# Designing a nanobody against a bacterial SpoIIAA-like protein

The target, a SpoIIAA-like protein: MIEFMKESSAGIVGLHVTGMLHESDYAEFLPKLEELFREHGTLRVLFYADSDFRGWDMSAAWQDASLGFRHAADFERLALVGAPDWVVWCVRLSAFLFKGEVRVFSAEELQDAWHWLRG

The starting nanobody, numbered sequentially along its chain: QVQLVESGGGSVQAGGSLRLSCAASGNNFRLLIMGWFRQAPGKEREGVAALLVGDGKGYYADSVKGRFTVSLDNAKNTVYLQMNSLKPEDTALYYCAALVRYTDDDDDPFPPKEYWGQGTQVTVSA

A model of the two together, with the target as the first chain:
Amino acid sequence: MIEFMKESSAGIVGLHVTGMLHESDYAEFLPKLEELFREHGTLRVLFYADSDFRGWDMSAAWQDASLGFRHAADFERLALVGAPDWVVWCVRLSAFLFKGEVRVFSAEELQDAWHWLRG
Amino acid sequence: QVQLVESGGGSVQAGGSLRLSCAASGNNFRLLIMGWFRQAPGKEREGVAALLVGDGKGYYADSVKGRFTVSLDNAKNTVYLQMNSLKPEDTALYYCAALVRYTDDDDDPFPPKEYWGQGTQVTVSA
């Protein structure tokens, strides 16, 4: 499941991921995220992988990877909180496309991530 | 499991060209992303170029755009990095990296898995 966090406002978006992600989760989520990119141009995004997050199925993994590359230049700041190694790997590989800044936080550092993202 | 083996590194004078190869081997896998990282002495490893296999689109760091080209030979599961107009600042250990998904897996979904090559040295003298 992917949900917008209530701490989100305007161009600062929190994403809470739980359980197993399927293509249907992205079908619901992607149009909303794409509109936020269009509205704000760039976003400050927090990606929060909850302790019960178990990963992606094959179709969801492709959609997540392609989204990151398509919008890499559109992230002003990206906070990865509790993210699995392959997500961090994808972000590190695409970092040369980022105009903004990327930081990796442990799951226990969620509040530090919000502070950095809003600062 | 998947193994990545780089080749094609070496020494060249500034303005020269090199072609790096990265052969992926294994069973029942499909490449999602192939990429190249480099690490110069005393610096952090950085991404240089990436290929999204599904759409065939290459992505490049600004410092190499127009000089480097990434390409894929599907028949050989081999990704190439053509490096033209090399500069001394391109001197680094170049790593191939891949994100794969396994095909025809069991009932349980598996996350994508990242693999690294051992690296191949590129040295560009002034």
């Amino acid at each position: 499941m992917i949900e917008f966090m209530k701490e989100s406002s305007a161009g600062i978006v929190g994403l809470h991921v739980t359980g197993m992600l399927h293509e249907s989760d992205y079908a619901e989520f992607l149009p909303k995220l794409e509109e936020l990119f269009r509205e704000h141009g760039t976003l400050r995004v927090l990606f929060y992988a909850d302790s019960d997050f178990r990963g992606w199925d094959m179709s969801a993994a492709w959609q997540d990877a392609s989204l990151g590359f398509r919008h890499a230049a559109d992230f002003e700041r990206l906070a990865l909180v509790g993210a699995p190694d392959w997500v961090v790997w994808c972000v590190r590989l695409s970092a040369f496309l980022f105009k903004g800044e990327v930081r990796v936080f442990s799951a226990e550092e969620l509040q530090d991530a919000w502070h950095w993202l809003r600062g | 499991q998947v193994q990545l083996v780089e080749s094609g590194g070496g020494s060249v004078q500034a303005g020269g060209s090199l072609r790096l190869s990265c052969a992926a081997s294994g069973n029942n896998f499909r490449l999602l992303i192939m990429g190249w990282f480099r690490q110069a002495p005393g610096k952090e490893r950085e991404g240089v170029a990436a290929l999204l296999v599904g759409d065939g689109k290459g992505y490049y760091a600004d410092s190499v755009k127009g000089r480097f080209t990434v390409s894929l030979d599907n028949a050989k599961n081999t990704v190439y990095l053509q490096m033209n107009s090399l500069k001394p600042e391109d001197t680094a250990l170049y790593y191939c990296a891949a994100l794969v998904r396994y095909t025809d897996d069991d009932d349980d979904p598996f996350p994508p898995k990242e693999y690294w090559g051992q690296g191949t040295q590129v040295t560009v003298s002034a």

None of these binders has been made or tested, so every structure and binding effect is a prediction.

## Trial 1

Mutating the binder's Gly54 to Arg, in CDR2, raises predicted affinity. Glycine only grazes the target's Trp62, whereas arginine packs against it. The long side chain probably helps by covering the ring, and it brings a positive charge near the target's Glu23. This design becomes the reference, the best so far.

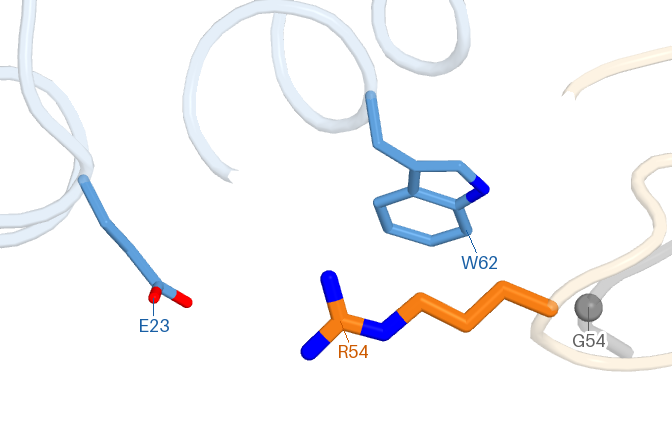
Gly54 to Arg beside Glu23 and Trp62, with the old side chain gray, the new one orange and target residues blue. Only one of the repeated predictions is pictured each time, with dashes for its possible hydrogen bonds; the text goes by what most predictions agree on, which may be fewer bonds.

## Trial 2

With Glu114 to Leu, in CDR3, predicted affinity falls. Leucine keeps glutamate's contact with the target's Trp89 and adds Leu93, a sensible hydrophobic match. However, the binder's Ala97 and Leu99 both lose Trp89, and its Ala50 trades Leu93 for Phe96. This rearrangement may cost more than leucine gains, and the reference stays.

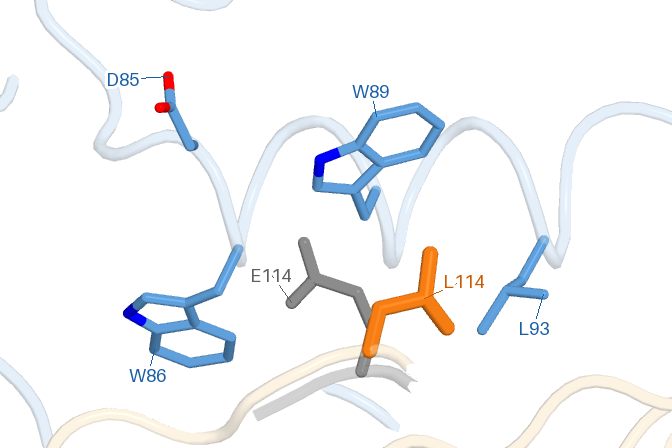
Glu114 to Leu with the target's Asp85, Trp86, Trp89 and Leu93.

## Trial 3

Leu32 to Phe and Ile33 to Leu in CDR1 join Arg101 to Tyr and Glu114 to Leu in CDR3. Predicted affinity rises.

Leu32 hardly reaches the target's Trp62, but the broader phenylalanine lies against Met58, Ala61, Trp62 and Ala65. Tyr101 keeps arginine's contact with Met58, adds Ala61 and hydrogen-bonds to the Trp56 backbone. Position 33 moves from Ala65 to Phe69, and position 114 from Trp89 to Leu93. The pose also shifts, and the binder's Asp62 forms a salt bridge with the target's Lys99.

Aromatic rings plausibly suit this nonpolar surface, though no single mutation can take the credit. All four enter the reference, including the leucine that was unfavorable alone.

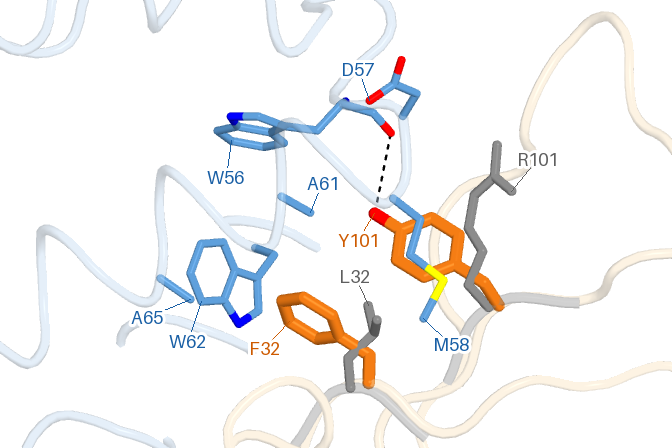
Arg101 to Tyr and Leu32 to Phe against the target's Trp56, Met58, Ala61, Trp62 and Ala65.

## Trial 4

Predicted affinity rises when Lys57 to Ser is made in CDR2. Neither side chain holds a steady contact with the target, so the contacts leave the gain unexplained. Ser57 is carried forward.

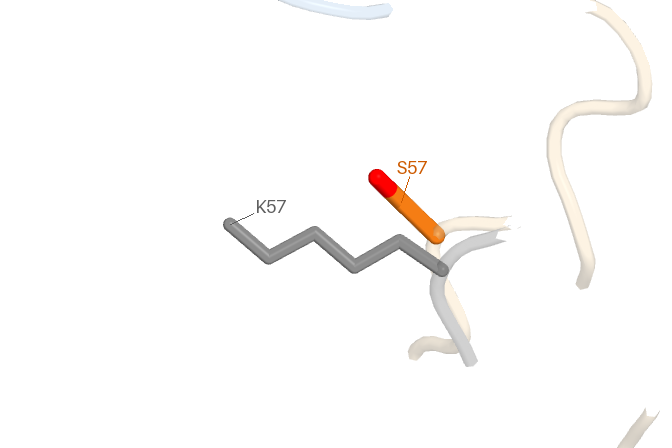
Lys57 to Ser, with no target residue near enough to draw.

## Trial 5

Phe32 to Ser, Leu33 to Gln, Ala50 to Thr and Leu52 to Arg together bring a steep fall in predicted affinity. The variant cannot be placed reliably on the target. In the reference, Phe32, Leu33 and Leu52 cover the helical surface from the target's Met58 to Phe69. Making them all polar probably removes much of the hydrophobic packing that holds the complex together. None is kept.

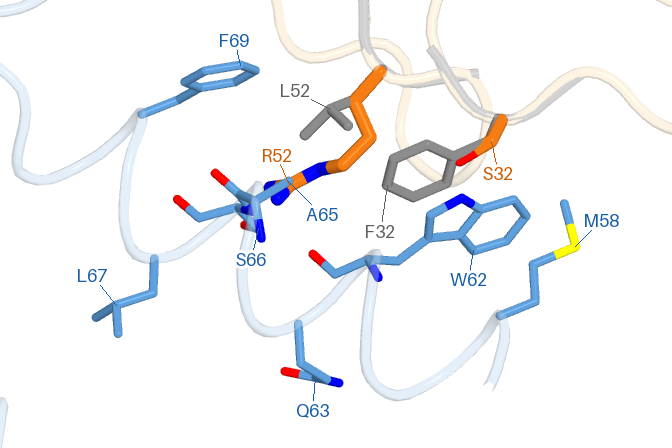
Phe32 to Ser and Leu52 to Arg, laid onto the earlier pose near the target's Met58, Trp62, Ser66 and Phe69.

## Trial 6

Combining Leu33 to Met, Arg54 to Lys, Tyr101 to Phe and Phe110 to Val lowers predicted affinity. Met33 and Phe101 preserve their predecessors' packing. Lys54 still rests on the target's Trp62 but lacks the salt bridge to Glu23 that arginine makes in the reference. The smaller Val110 loses the target's Met20. Either loss could explain the fall, and the set is dropped.

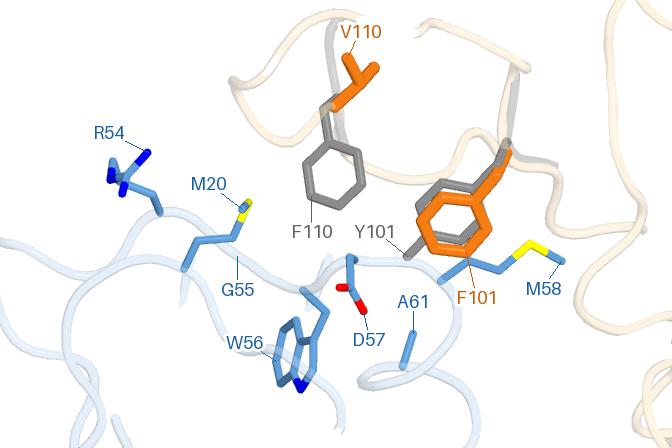
Tyr101 to Phe and Phe110 to Val near the target's Met20, Trp56, Met58 and Ala61.

## Trial 7

Pro109 to Thr, in CDR3, leaves predicted affinity about the same. Proline has no lasting contact here, and threonine merely brushes the target's Met20, apparently too lightly to matter. The reference keeps proline.

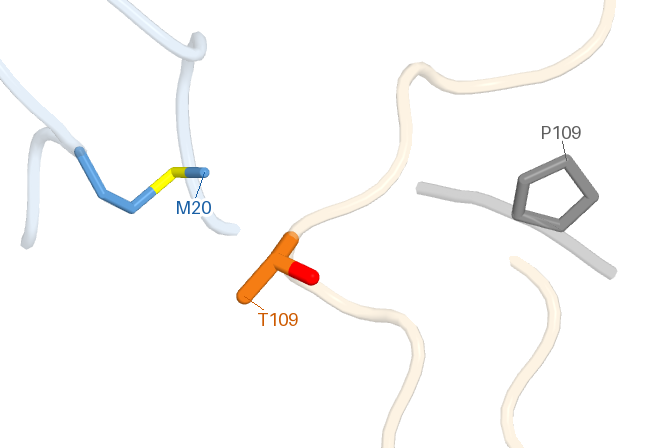
Pro109 to Thr near the target's Met20, with the old binder laid onto the new pose.

## Trial 8

For Leu52 to Arg, Gly56 to Ser, Asp108 to Pro and Pro111 to Asn, predicted affinity falls sharply. Arg52 hydrogen-bonds to the target's Ser66 but gives up leucine's packing on Ala65 and Phe69. Pro108 gains Met20, Asn111 loosens proline's contact with Trp86, and Ser56 stays clear of the target. Trading hydrophobic cover for a hydrogen bond at position 52 is a plausible cause, although it is not isolated. The reference stands.

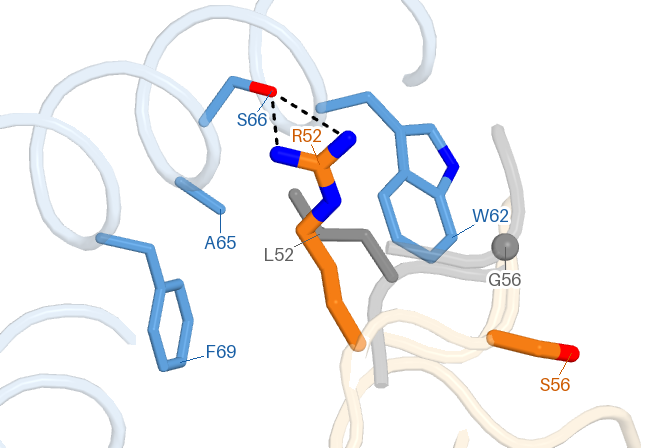
Leu52 to Arg and Gly56 to Ser beside the target's Trp62, Ala65, Ser66 and Phe69.

## Trial 9

Lys113 to Tyr, in CDR3, makes predicted affinity fall. Neither residue steadily touches the target. Elsewhere the binder's Phe32 picks up the target's Ala65, which does not account for a loss. Lysine stays.

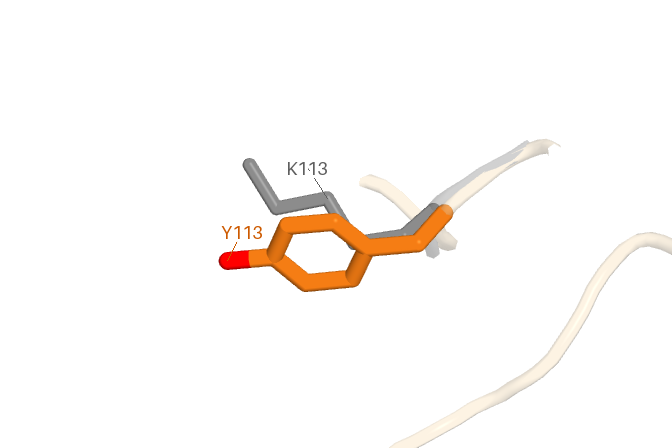
Lys113 to Tyr, with no target residue within drawing range.

## Trial 10

A large fall in predicted affinity follows Tyr59 to Glu, in CDR2. Both side chains contact the target's Phe69 and Leu97, but a carboxylate now sits where an aromatic ring met nonpolar partners. Shielding that charge from water is probably costly. The binder's Lys65 also comes close to the target's Lys99, a possible repulsion. Tyr59 is retained.

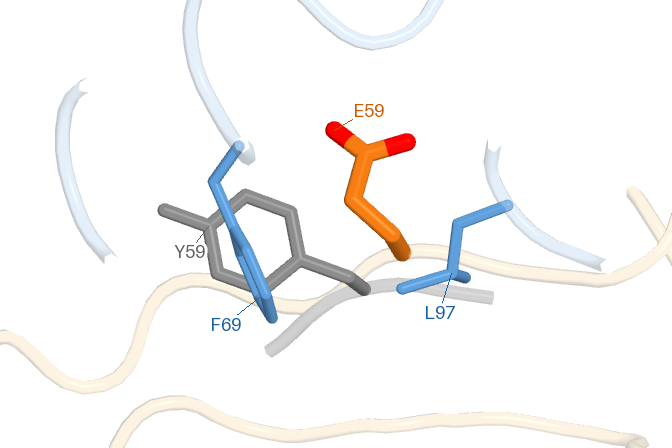
Tyr59 to Glu against the target's Phe69 and Leu97.

## Trial 11

When Leu99 to Ile, Val100 to Ala and Lys113 to Tyr are combined in CDR3, predicted affinity falls. Ile99 meets the target's Cys90 as leucine does, position 100 remains out of contact, and Tyr113 skims Trp89. The binder's Arg30 loses the target's Met58. These small differences point to no clear cause, and the reference is unchanged.

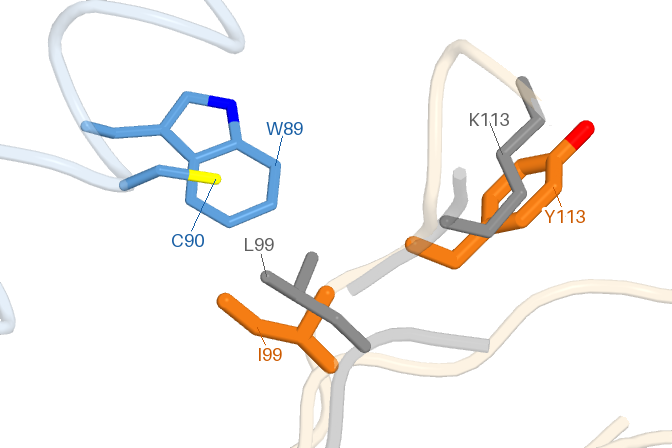
Leu99 to Ile and Lys113 to Tyr near the target's Trp89 and Cys90.

## Trial 12

With Gly56 to Ser alone, in CDR2, predicted affinity holds roughly level. Neither residue engages the target. This suggests that the fall in trial 8 comes mainly from the other mutations. Gly56 remains.

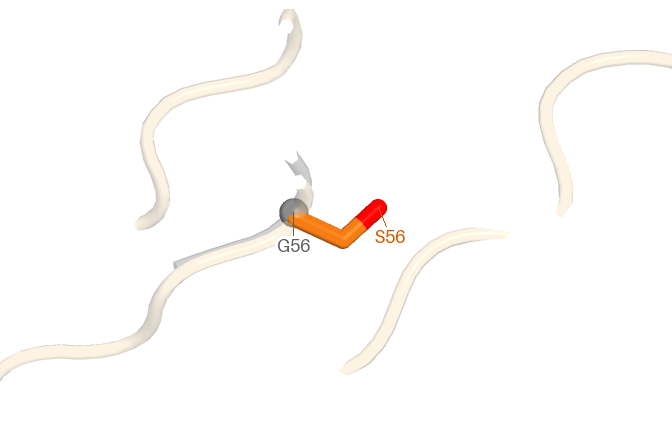
Gly56 to Ser, too far from the target for any of its residues to appear.

## Trial 13

Leu99 to Phe, Phe110 to Tyr and Pro112 to Thr, all in CDR3, lower predicted affinity greatly. Phe99 adds the target's Trp89 to its Cys90 contact, and Thr112 stays on Trp86. Tyr110 leaves Met20, packs on Trp86 and hydrogen-bonds to the backbone of the target's Arg54 and Gly55.

The richer contacts do not explain the result. A bulkier residue at 99 or the loss of a rigid proline might strain the loop. All three are discarded.

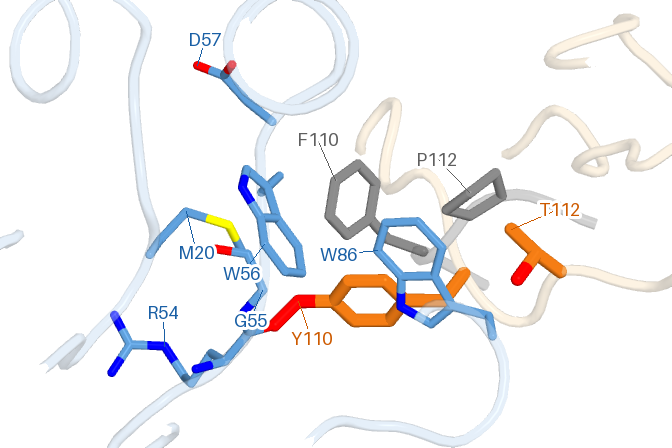
Phe110 to Tyr and Pro112 to Thr near the target's Met20, Arg54, Gly55 and Trp86.

## Trial 14

Predicted affinity falls heavily with Tyr59 to Leu, Tyr101 to Gln, Phe110 to Glu and Leu114 to Phe. No dependable binding position emerges. The binder loses the rings that cover the target's Phe69 and Leu97, Met58 and Ala61, and Met20, while the residue facing Leu93 grows. Removing so much aromatic packing at once is a likely cause. The reference stays.

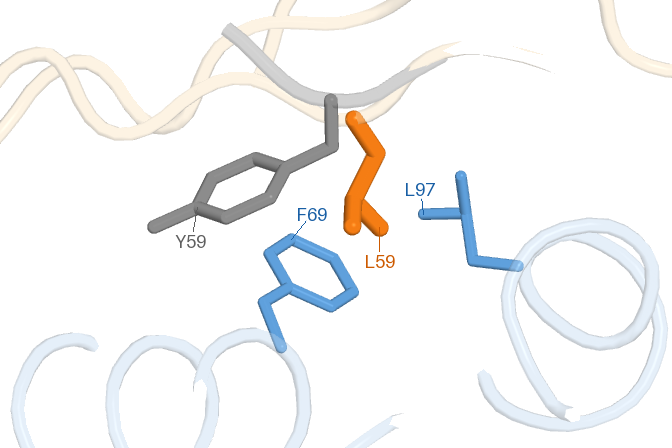
Tyr59 to Leu, laid onto the earlier pose beside the target's Phe69 and Leu97.

## Trial 15

This trial pairs Leu31 to Ile and Ala50 to Val with Phe110 to Trp and Pro111 to Tyr, and predicted affinity falls. Val50 packs on the target's Phe69 and Phe96, where alanine only grazes Phe96 and Leu97. Trp110 moves from Met20 to Met58, Ala61 and Trp86, and Tyr111 keeps proline's contact with Trp86. The binder's positions 30 and 31 both lose the target's Met58. The added bulk may displace useful packing, and none of it is adopted.

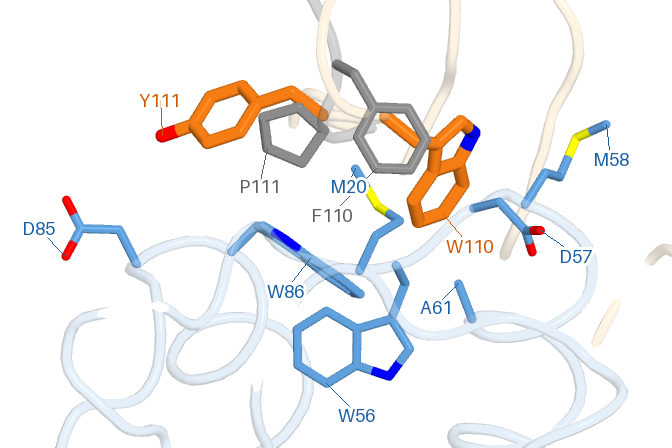
Phe110 to Trp and Pro111 to Tyr near the target's Met20, Met58, Ala61 and Trp86.

## Trial 16

On its own, Val100 to Ala lowers predicted affinity. Neither residue has a steady target contact, but the binder's Arg30 loses the target's Met58 while its Pro109 gains it. Valine may support the shape of CDR3, so it could matter without touching the target. It stays in the reference.

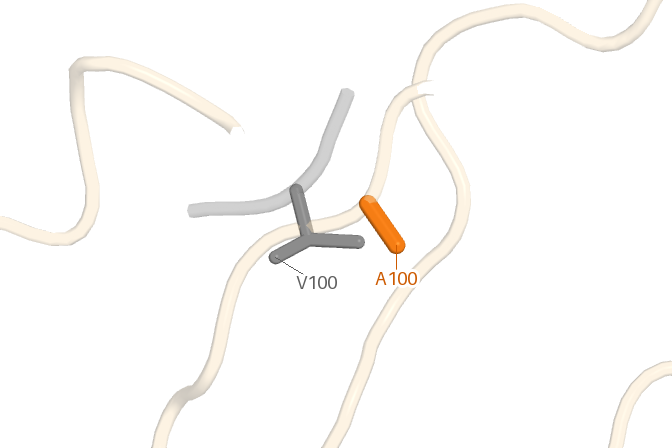
Val100 to Ala, with no target residue close enough to show.

## Trial 17

Val53 to Pro in CDR2 comes with Pro111 to Asp and Lys113 to Tyr in CDR3, and predicted affinity rises. Position 53 stays out of contact, Asp111 gives up the target's Trp86, and Tyr113 lightly touches Trp89. Elsewhere, the binder's Phe32, Ala50 and Leu99 gain Ala65, Phe69 and Leu93 respectively, while its Arg30 and Phe37 lose Met58 and Phe96.

The benefit may come indirectly from altered loop shapes. Tyr113 is unfavorable alone, so its effect may depend on its partners, or they may simply outweigh it. All three are carried forward.

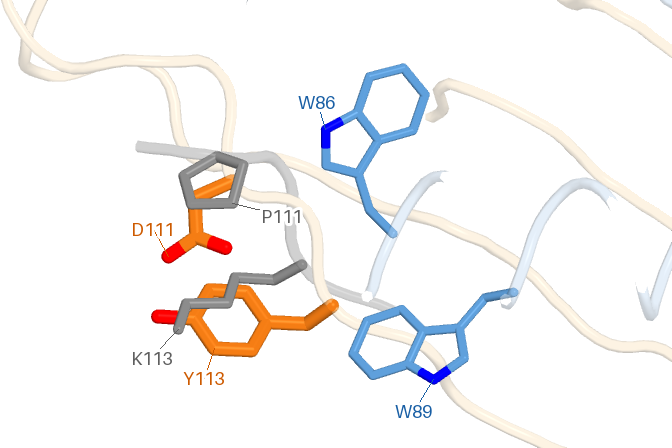
Pro111 to Asp and Lys113 to Tyr near the target's Trp86 and Trp89.

## What the predictions favor

The best design overall is that of trial 17: QVQLVESGGGSVQAGGSLRLSCAASGNNFRLFLMGWFRQAPGKEREGVAALLPRDGSGYYADSVKGRFTVSLDNAKNTVYLQMNSLKPEDTALYYCAALVYYTDDDDDPFDPYLYWGQGTQVTVSA

It carries the mutations of trials 1, 3, 4 and 17. Its modelled interface is confident, and its predicted affinity is far above that of the start.

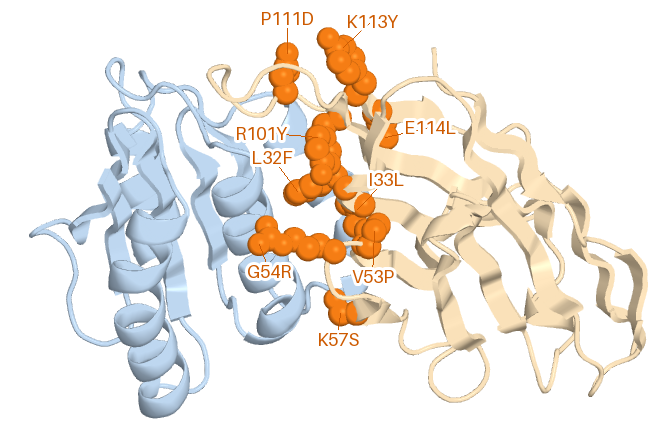
The final complex, with the target pale blue, the binder pale orange and side chains that differ from the start as orange spheres.

The predictions favor broad hydrophobic cover of the target's helices. Aromatic binder residues Phe32, Tyr101 and Phe110 share the patch formed by Met58, Ala61, Trp62, Ala65 and Trp86, and Phe110 also makes a backbone hydrogen bond with Trp56. The binder's Leu33, Leu52 and Tyr59 surround the target's Phe69, with Tyr59 also reaching Leu97. Its Leu99 and Leu114, helped by framework Phe37 and Trp116, cover the target's Trp89 and Leu93.

Charge appears to work best with a partner: the binder's Arg54 pairs with the target's Glu23 while packing on Trp62, and its Asp62 pairs with Lys99. Away from the contacts, the predictions prefer Ser57 to lysine and Val100 to alanine.

The clearest thing to avoid is glutamate at binder position 59. Polar replacements at 32, 33 and 52, loss of the ring at 110, and extra bulk at 99, 110 or 111 also accompany lower predicted affinity, though only in combinations that leave their individual effects uncertain.